# Side-chain swaps in a minibinder against a MliC family protein

The starting design was a helical minibinder of 75 residues, modelled against a MliC family protein from Paraglaciecola.

Target: MFRFHKKYILLIVSMVLTACGQSTEMTSEQEYYEVTYDCERGQPILVHFYKEQELAELIREGQVTELKQEPSASGYYYTNMKVSIRGKGNELTLEIGRMAAITCRAR

Starting design: SEELERFRRRFRREYGKSIAAMYRFFRRNLGRKRGIELTNEFYERYKAADEAGRRRIIDEIFRLYLAARAARAAQ

Structure prediction before any mutation:
């Protein structure tokens, strides 16, 4: 009597499983380290470091700026050719265009 | 509507209090690239606006939020 119904149940379950698989991309938000820095000039900055993605996000003066990791002899270096951050330990150097470098320290 | 009023209160309290909070809201709902773009579009306008201006900005953000939610539900 119920033997025939198993076929339709499998089809329904299959559809549900297919629909669920693609939404996990939102949960692929990579782990990051968040550090707040106090700077010798200007307001504090916030940086998100995505080690596995080789990128950082500089959050400064009402802007979020994506920076890509570049080779460095010591510490880290992230840049987008206009804005860069370099650092090691608790010190970060911020450079924006032709402006004088800004030294910042982890809070 | 009641949902919009709840969203306005929550946004002022949680999402609009700092650029980092606003970015986390946009990133969570729209991903990193869209989150950066929207944060950079809205944060300084929101910070500088008076009460009426902030309400209009929150209403605009609510419409973007609803659109994102609807797109996820359709998948």

The binder's second and third helices lay across the target's strands and adjoining loops. Binder Ile19, Tyr23, Ile36 and Thr39 gathered around target Val64, while binder Arg24 and Arg32 formed salt bridges with target Glu34 and Glu57, respectively. All structures and effects on binding described here were computed from predicted interfaces, and none was measured. Each mutant was built on the running best and compared with it.

## p.Ile36Arg

Binder Ile36, in the third helix, rested against target Val64. Swapping it for arginine was predicted to boost binding, and the mutant became the running best. In a shifted pose, Arg36 kept the Val64 contact and added salt bridges to target Glu57 and Glu66. Arginine probably suited this spot because its stem could cover the valine while its positive tip reached both acids.

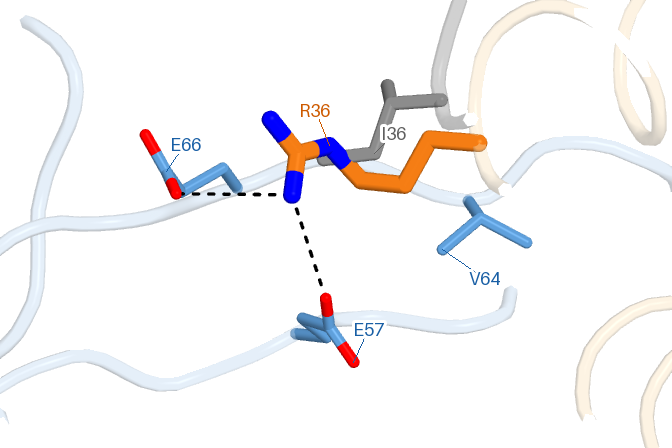
The p.Ile36Arg swap beside target Glu57, Val64 and Glu66, with the old side chain gray, the new one orange and target residues blue. Each close-up shows one of several predicted models, with close polar atoms joined by dashes; some don't hold up in repeat predictions, and the text doesn't count them.

## p.Tyr23Phe + p.Arg27Leu

In the second helix, binder Tyr23 touched target His48 and Val64 and hydrogen-bonded to Glu57. Binder Arg27 hydrogen-bonded to target Tyr32, His48 and Tyr50. The calculation strongly disfavored the pair, which was dropped. No reliable pose emerged. Both swaps removed hydrogen-bonding groups, so either could have been responsible.

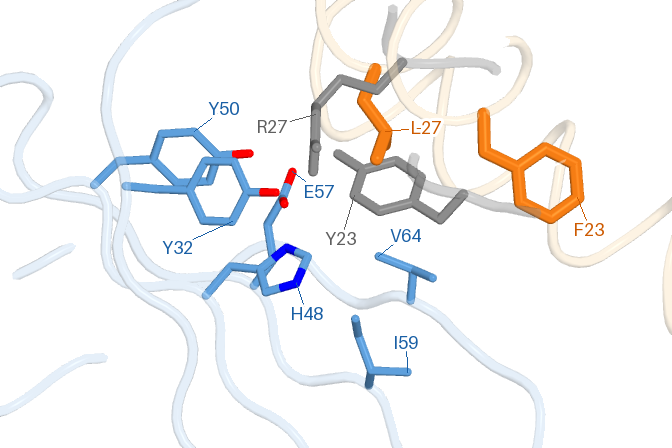
The p.Tyr23Phe + p.Arg27Leu swaps, overlaid on the earlier pose near target Tyr32, His48, Tyr50 and Glu57.

## p.Ile19Ala + p.Arg36Leu

Binder Ile19, in the second helix, contacted target Ile59, Gly62, Gln63 and Val64, while binder Arg36 bridged target Glu57 and Glu66. This mutant was predicted to diminish binding and was set aside. Ala19 reached only target Gly62, and Leu36 touched target Val64 and Glu66 without pairing charges. Lost packing and lost salt bridges may both have contributed.

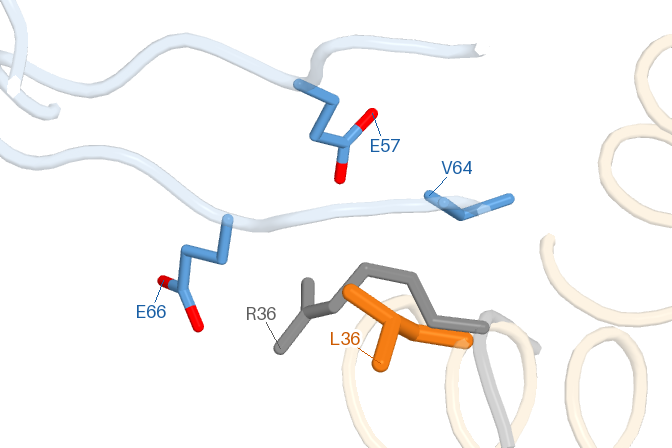
The p.Arg36Leu swap beside target Glu57, Val64 and Glu66.

## p.Ile19Thr + p.Arg24Gln

These swaps replaced binder Ile19, which lay along the target from Ile59 to Val64, and binder Arg24, the partner of target Glu34. The calculation favored the mutant, making it the running best. The pose shifted, with Thr19 touching target Ile59 and Gly62 and hydrogen-bonding to the Gly62 backbone. Gln24 had no stable partner. A small hydroxyl-bearing residue may have suited the exposed loop backbone, although neither swap was tested alone.

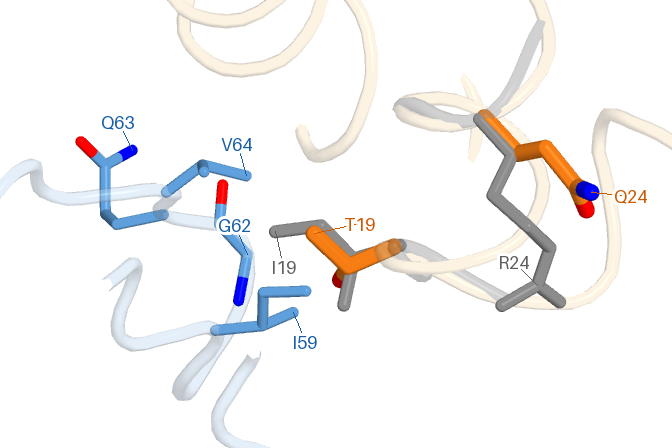
The p.Ile19Thr + p.Arg24Gln swaps near target Ile59, Gly62, Gln63 and Val64, with the old binder overlaid on the new pose.

## p.Tyr23Gln + p.Arg36Tyr

Binder Tyr23 and Arg36 both touched target Val64 and made polar contacts with target Glu57. Replacing them was predicted to diminish binding sharply, and the running best stood. The model could not place the mutant with confidence, perhaps because it lacked both an aromatic ring at 23 and a positive charge at 36.

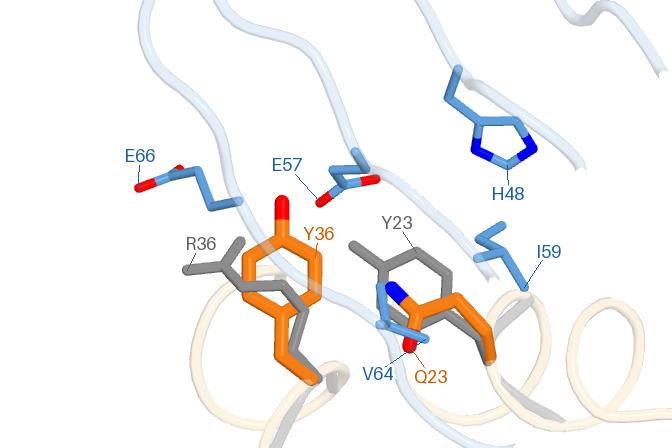
The p.Tyr23Gln + p.Arg36Tyr swaps, overlaid on the earlier pose near target His48, Glu57, Val64 and Glu66.

## p.Glu44Arg

Binder Glu44, in the third helix, leaned on target Gly62. Reversing its charge left predicted binding essentially unchanged, so the swap was not kept. Arg44 hydrogen-bonded to the backbone of target Glu61 and touched target Gln63. Such contacts at the rim may have been too exposed to water to add much.

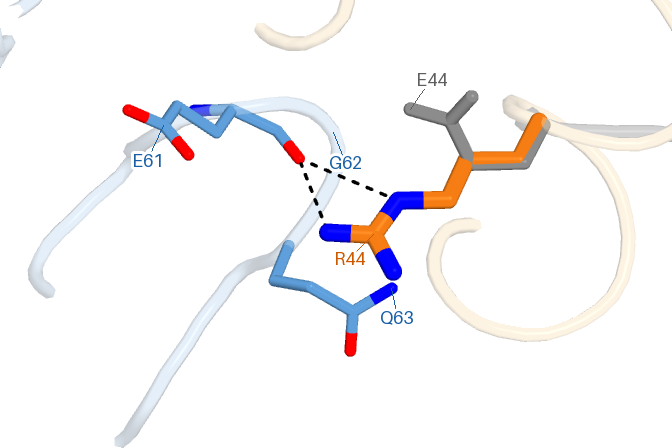
The p.Glu44Arg swap near target Glu61, Gly62 and Gln63, with the old binder overlaid on the new pose.

## p.Arg10Tyr + p.Ala20Ser + p.Tyr23Trp

Binder Arg10, in the first helix, had no lasting target contact, and binder Ala20 grazed target Leu46 and Ile59. Binder Tyr23 hydrogen-bonded to target Glu57. The trio was heavily disfavored by the calculation and discarded. No dependable pose was found. Tryptophan is bulkier than tyrosine and lacks its hydroxyl, making it a plausible but unproven cause.

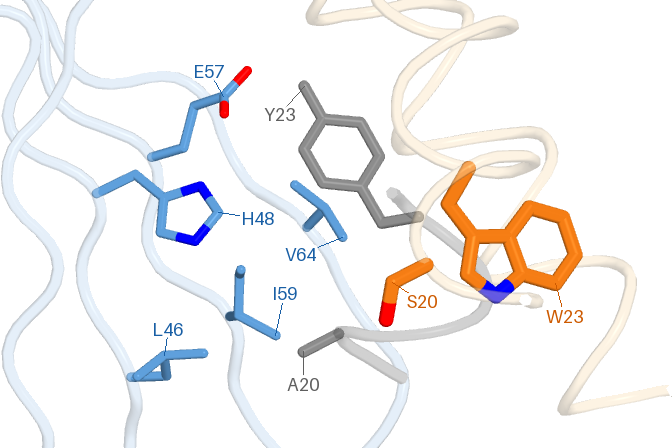
The p.Ala20Ser and p.Tyr23Trp swaps, overlaid on the earlier pose near target Leu46, His48, Glu57 and Ile59.

## p.Ser1Asp

Binder Ser1, at the amino terminus, had no regular partner on the target. The calculation was indifferent to aspartate here, and serine stayed. Asp1 found no partner either, as might be expected away from the interface.

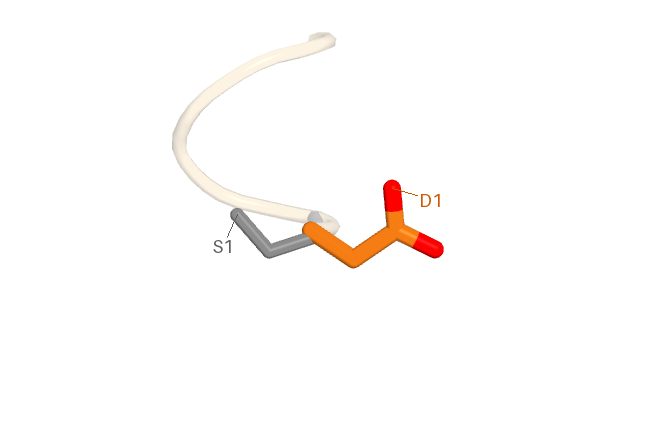
The p.Ser1Asp swap, with the old binder overlaid on the new pose and no target residue close enough to draw.

## p.Ala20Glu + p.Glu44Arg + p.Lys47Arg

Binder Ala20 brushed target Leu46 and Ile59, binder Glu44 touched target Gly62, and binder Lys47 made no consistent contact. Together, the swaps were predicted to boost binding, and all three entered the running best.

Glu20 rested on target Leu46 and hydrogen-bonded to target His48, despite the nearby like charge of target Glu34. Arg44 again reached target Glu61 and Gln63, while Arg47 remained free. Binder Gln24 gained a hydrogen bond to target Tyr32 as binder Arg27 lost its own, and binder Thr19 lost its backbone bond. Since Arg44 alone had been neutral, Glu20 seemed the likeliest contributor, but it was not isolated.

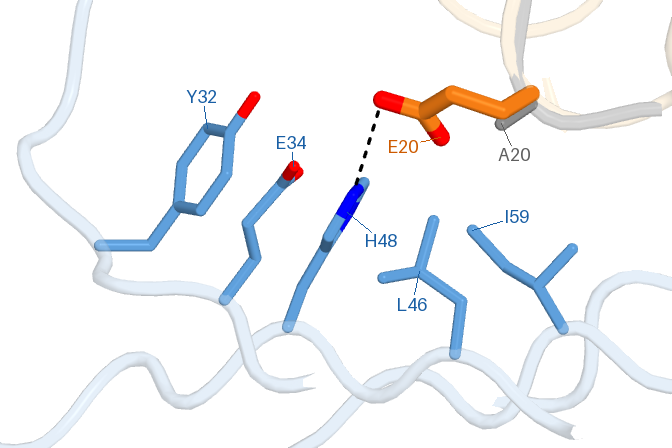
The p.Ala20Glu swap among target Tyr32, Glu34, Leu46, His48 and Ile59.

## p.Glu20Tyr

Binder Glu20 sat against target Leu46, bonded to His48 and close to Glu34. Tyrosine in its place was strongly disfavored by the calculation and was not retained. Tyr20 hydrogen-bonded to target Glu34 and contacted Leu46 and Ile59, but the His48 bond vanished. Binder Tyr23 also lost its contact with target His48, and binder Gln24 its bond to target Tyr32. That network apparently mattered more than relieving the charge repulsion.

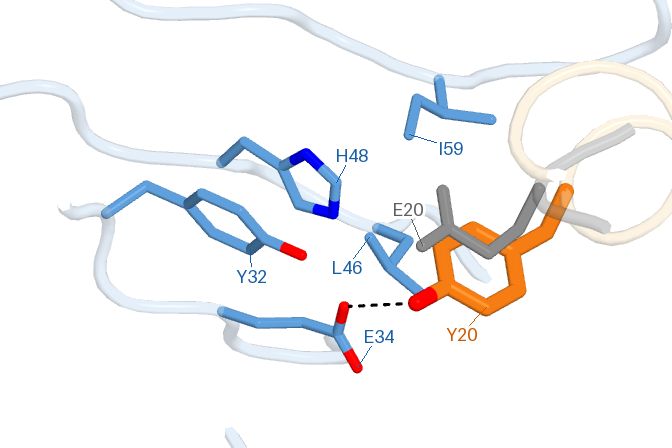
The p.Glu20Tyr swap near target Glu34, Leu46, His48 and Ile59.

## p.Asn40Arg

Binder Asn40, in the third helix, touched target Gln63 and hydrogen-bonded to the backbone of target Val64. A large drop in binding was predicted for arginine, so asparagine remained. Arg40 bonded to Gln63 instead of the Val64 backbone, and binder Glu20 lost its bond to target His48. The short amide probably matched the strand's backbone in a way the long, flexible arginine could not.

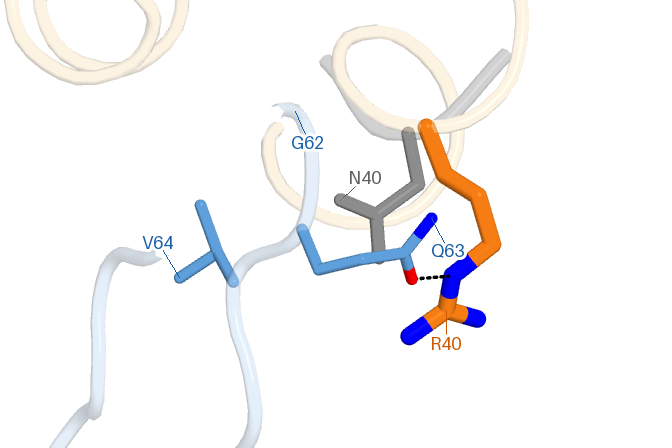
The p.Asn40Arg swap beside target Gly62, Gln63 and Val64.

## p.Thr19Val + p.Tyr23Pro + p.Arg32Asn

Binder Thr19 touched target Ile59 and Gly62, and binder Tyr23 spanned target His48, Glu57 and Val64. Binder Arg32 by now bonded to target Gln30 and lay against Tyr50. The calculation disfavored this mutant by a wide margin, leaving the running best unchanged. Its placement was uncertain. Proline removed the tyrosine's ring and probably distorted the second helix, though the other swaps may have shared the blame.

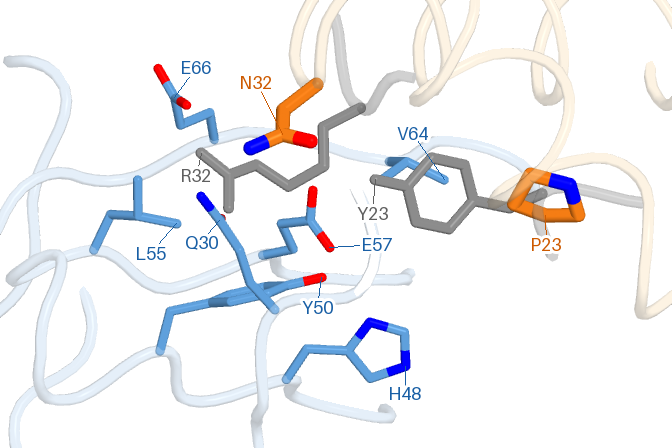
The p.Tyr23Pro and p.Arg32Asn swaps, overlaid on the earlier pose near target Gln30, His48, Tyr50 and Glu57.

## p.Glu20Phe + p.Gln24Val

Binder Glu20 and Gln24 hydrogen-bonded to target His48 and Tyr32, respectively. Making both hydrophobic was predicted to diminish binding greatly, and neither swap was kept. Phe20 lay against target Leu46, His48 and Ile59, while Val24 had no stable contact. As with Tyr20, binder Tyr23 lost touch with target His48, suggesting that a ring at 20 was a poor substitute for the polar bond.

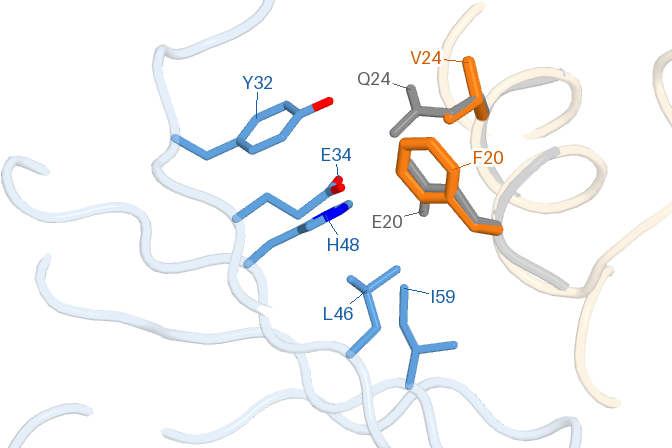
The p.Glu20Phe + p.Gln24Val swaps near target Tyr32, Leu46 and His48, with the old binder overlaid on the new pose.

## p.Glu20Ala + p.Thr39Val + p.Tyr43Asp

Binder Glu20 bonded to target His48, while binder Thr39 and Tyr43, in the third helix, covered target Val64 and Gly62. The combination was strongly disfavored by the calculation and abandoned. Val39 preserved its contact, but Ala20 only skimmed target Leu46 and Ile59, and Asp43 hardly reached target Gly62. Binder Gln24 and Arg44 also lost their contacts. Shortening the side chains at 20 and 43 probably loosened both helices' hold.

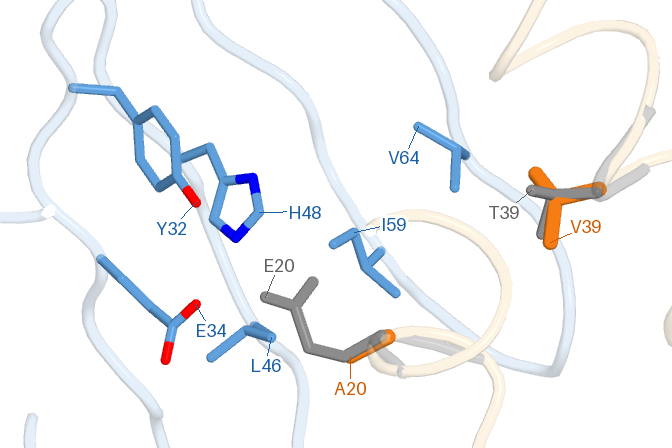
The p.Glu20Ala and p.Thr39Val swaps near target Leu46, His48, Ile59 and Val64.

## p.Arg36Asp

Binder Arg36 lay over target Val64 and paired with Glu57 and Glu66. Aspartate was predicted to diminish binding severely, so arginine stayed. The model gave no trustworthy pose. A short acid facing two glutamates would likely have turned attraction into repulsion.

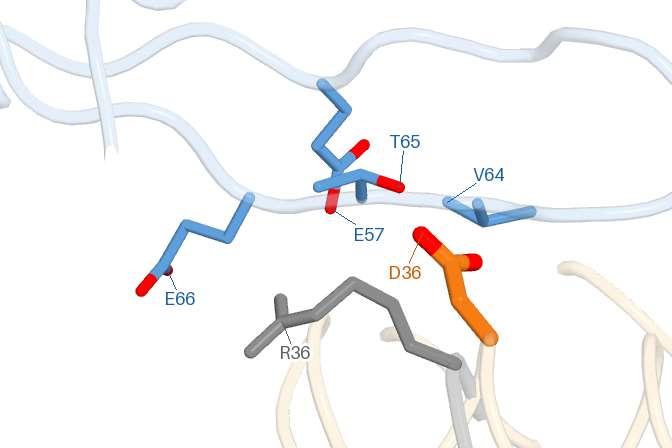
The p.Arg36Asp swap, overlaid on the earlier pose near target Glu57, Val64 and Glu66.

## p.Tyr23Arg + p.Arg32Gln

Binder Tyr23 contacted target His48, Glu57 and Val64, and binder Arg32 contacted target Gln30 and Tyr50. The calculation came down heavily against the pair, which was not adopted. No convincing pose resulted. Arginine might have paired with target Glu57 but could hardly have mimicked tyrosine's ring, and the shorter Gln32 may also have cost contacts.

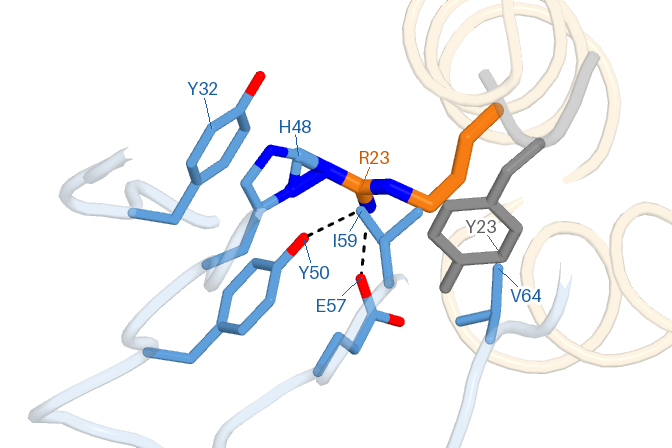
The p.Tyr23Arg swap near target His48, Tyr50, Glu57 and Val64.

## The best design

The overall best carried p.Ile19Thr + p.Ala20Glu + p.Arg24Gln + p.Ile36Arg + p.Glu44Arg + p.Lys47Arg. It was strongly favored by the calculation over the starting design, and its interface was predicted with confidence.

Final design: SEELERFRRRFRREYGKSTEAMYQFFRRNLGRKRGRELTNEFYRRYRAADEAGRRRIIDEIFRLYLAARAARAAQ

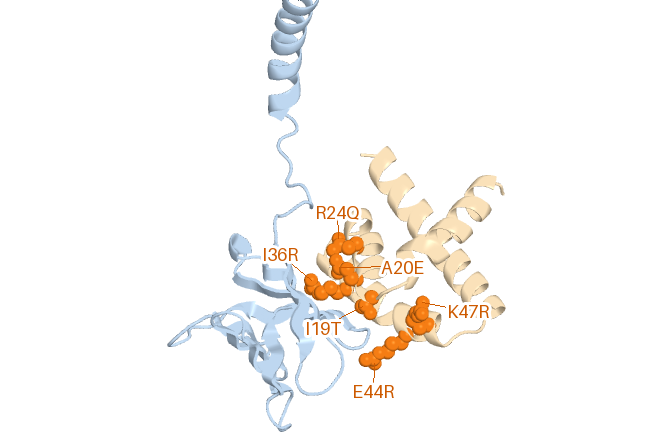
The whole final complex, with the target pale blue, the binder pale orange and side chains that differ from the start as orange spheres.

## What this target wants from a binder

The predictions favored a binder that covered target Val64 and met the surrounding polar groups. The clearest preferences, each supported by a single swap, were arginine at binder position 36 for target Glu57 and Glu66, asparagine at 40 for the target's Val64 backbone, and glutamate over tyrosine at 20 for target His48. Binder Tyr23 also appeared central, since every mutant lacking it lost a reliable pose, although each carried other swaps too.

With less direct support, the predictions favored binder Thr19 and Tyr43 against target Gly62, binder Gln24 beside target Tyr32, and binder Arg32 reaching target Gln30 and Tyr50. Single swaps at binder positions 1 and 44 made little difference. The changes to avoid, by these calculations, were an acid at 36, a ring at 20, a long arginine at 40 and, probably, any replacement of Tyr23.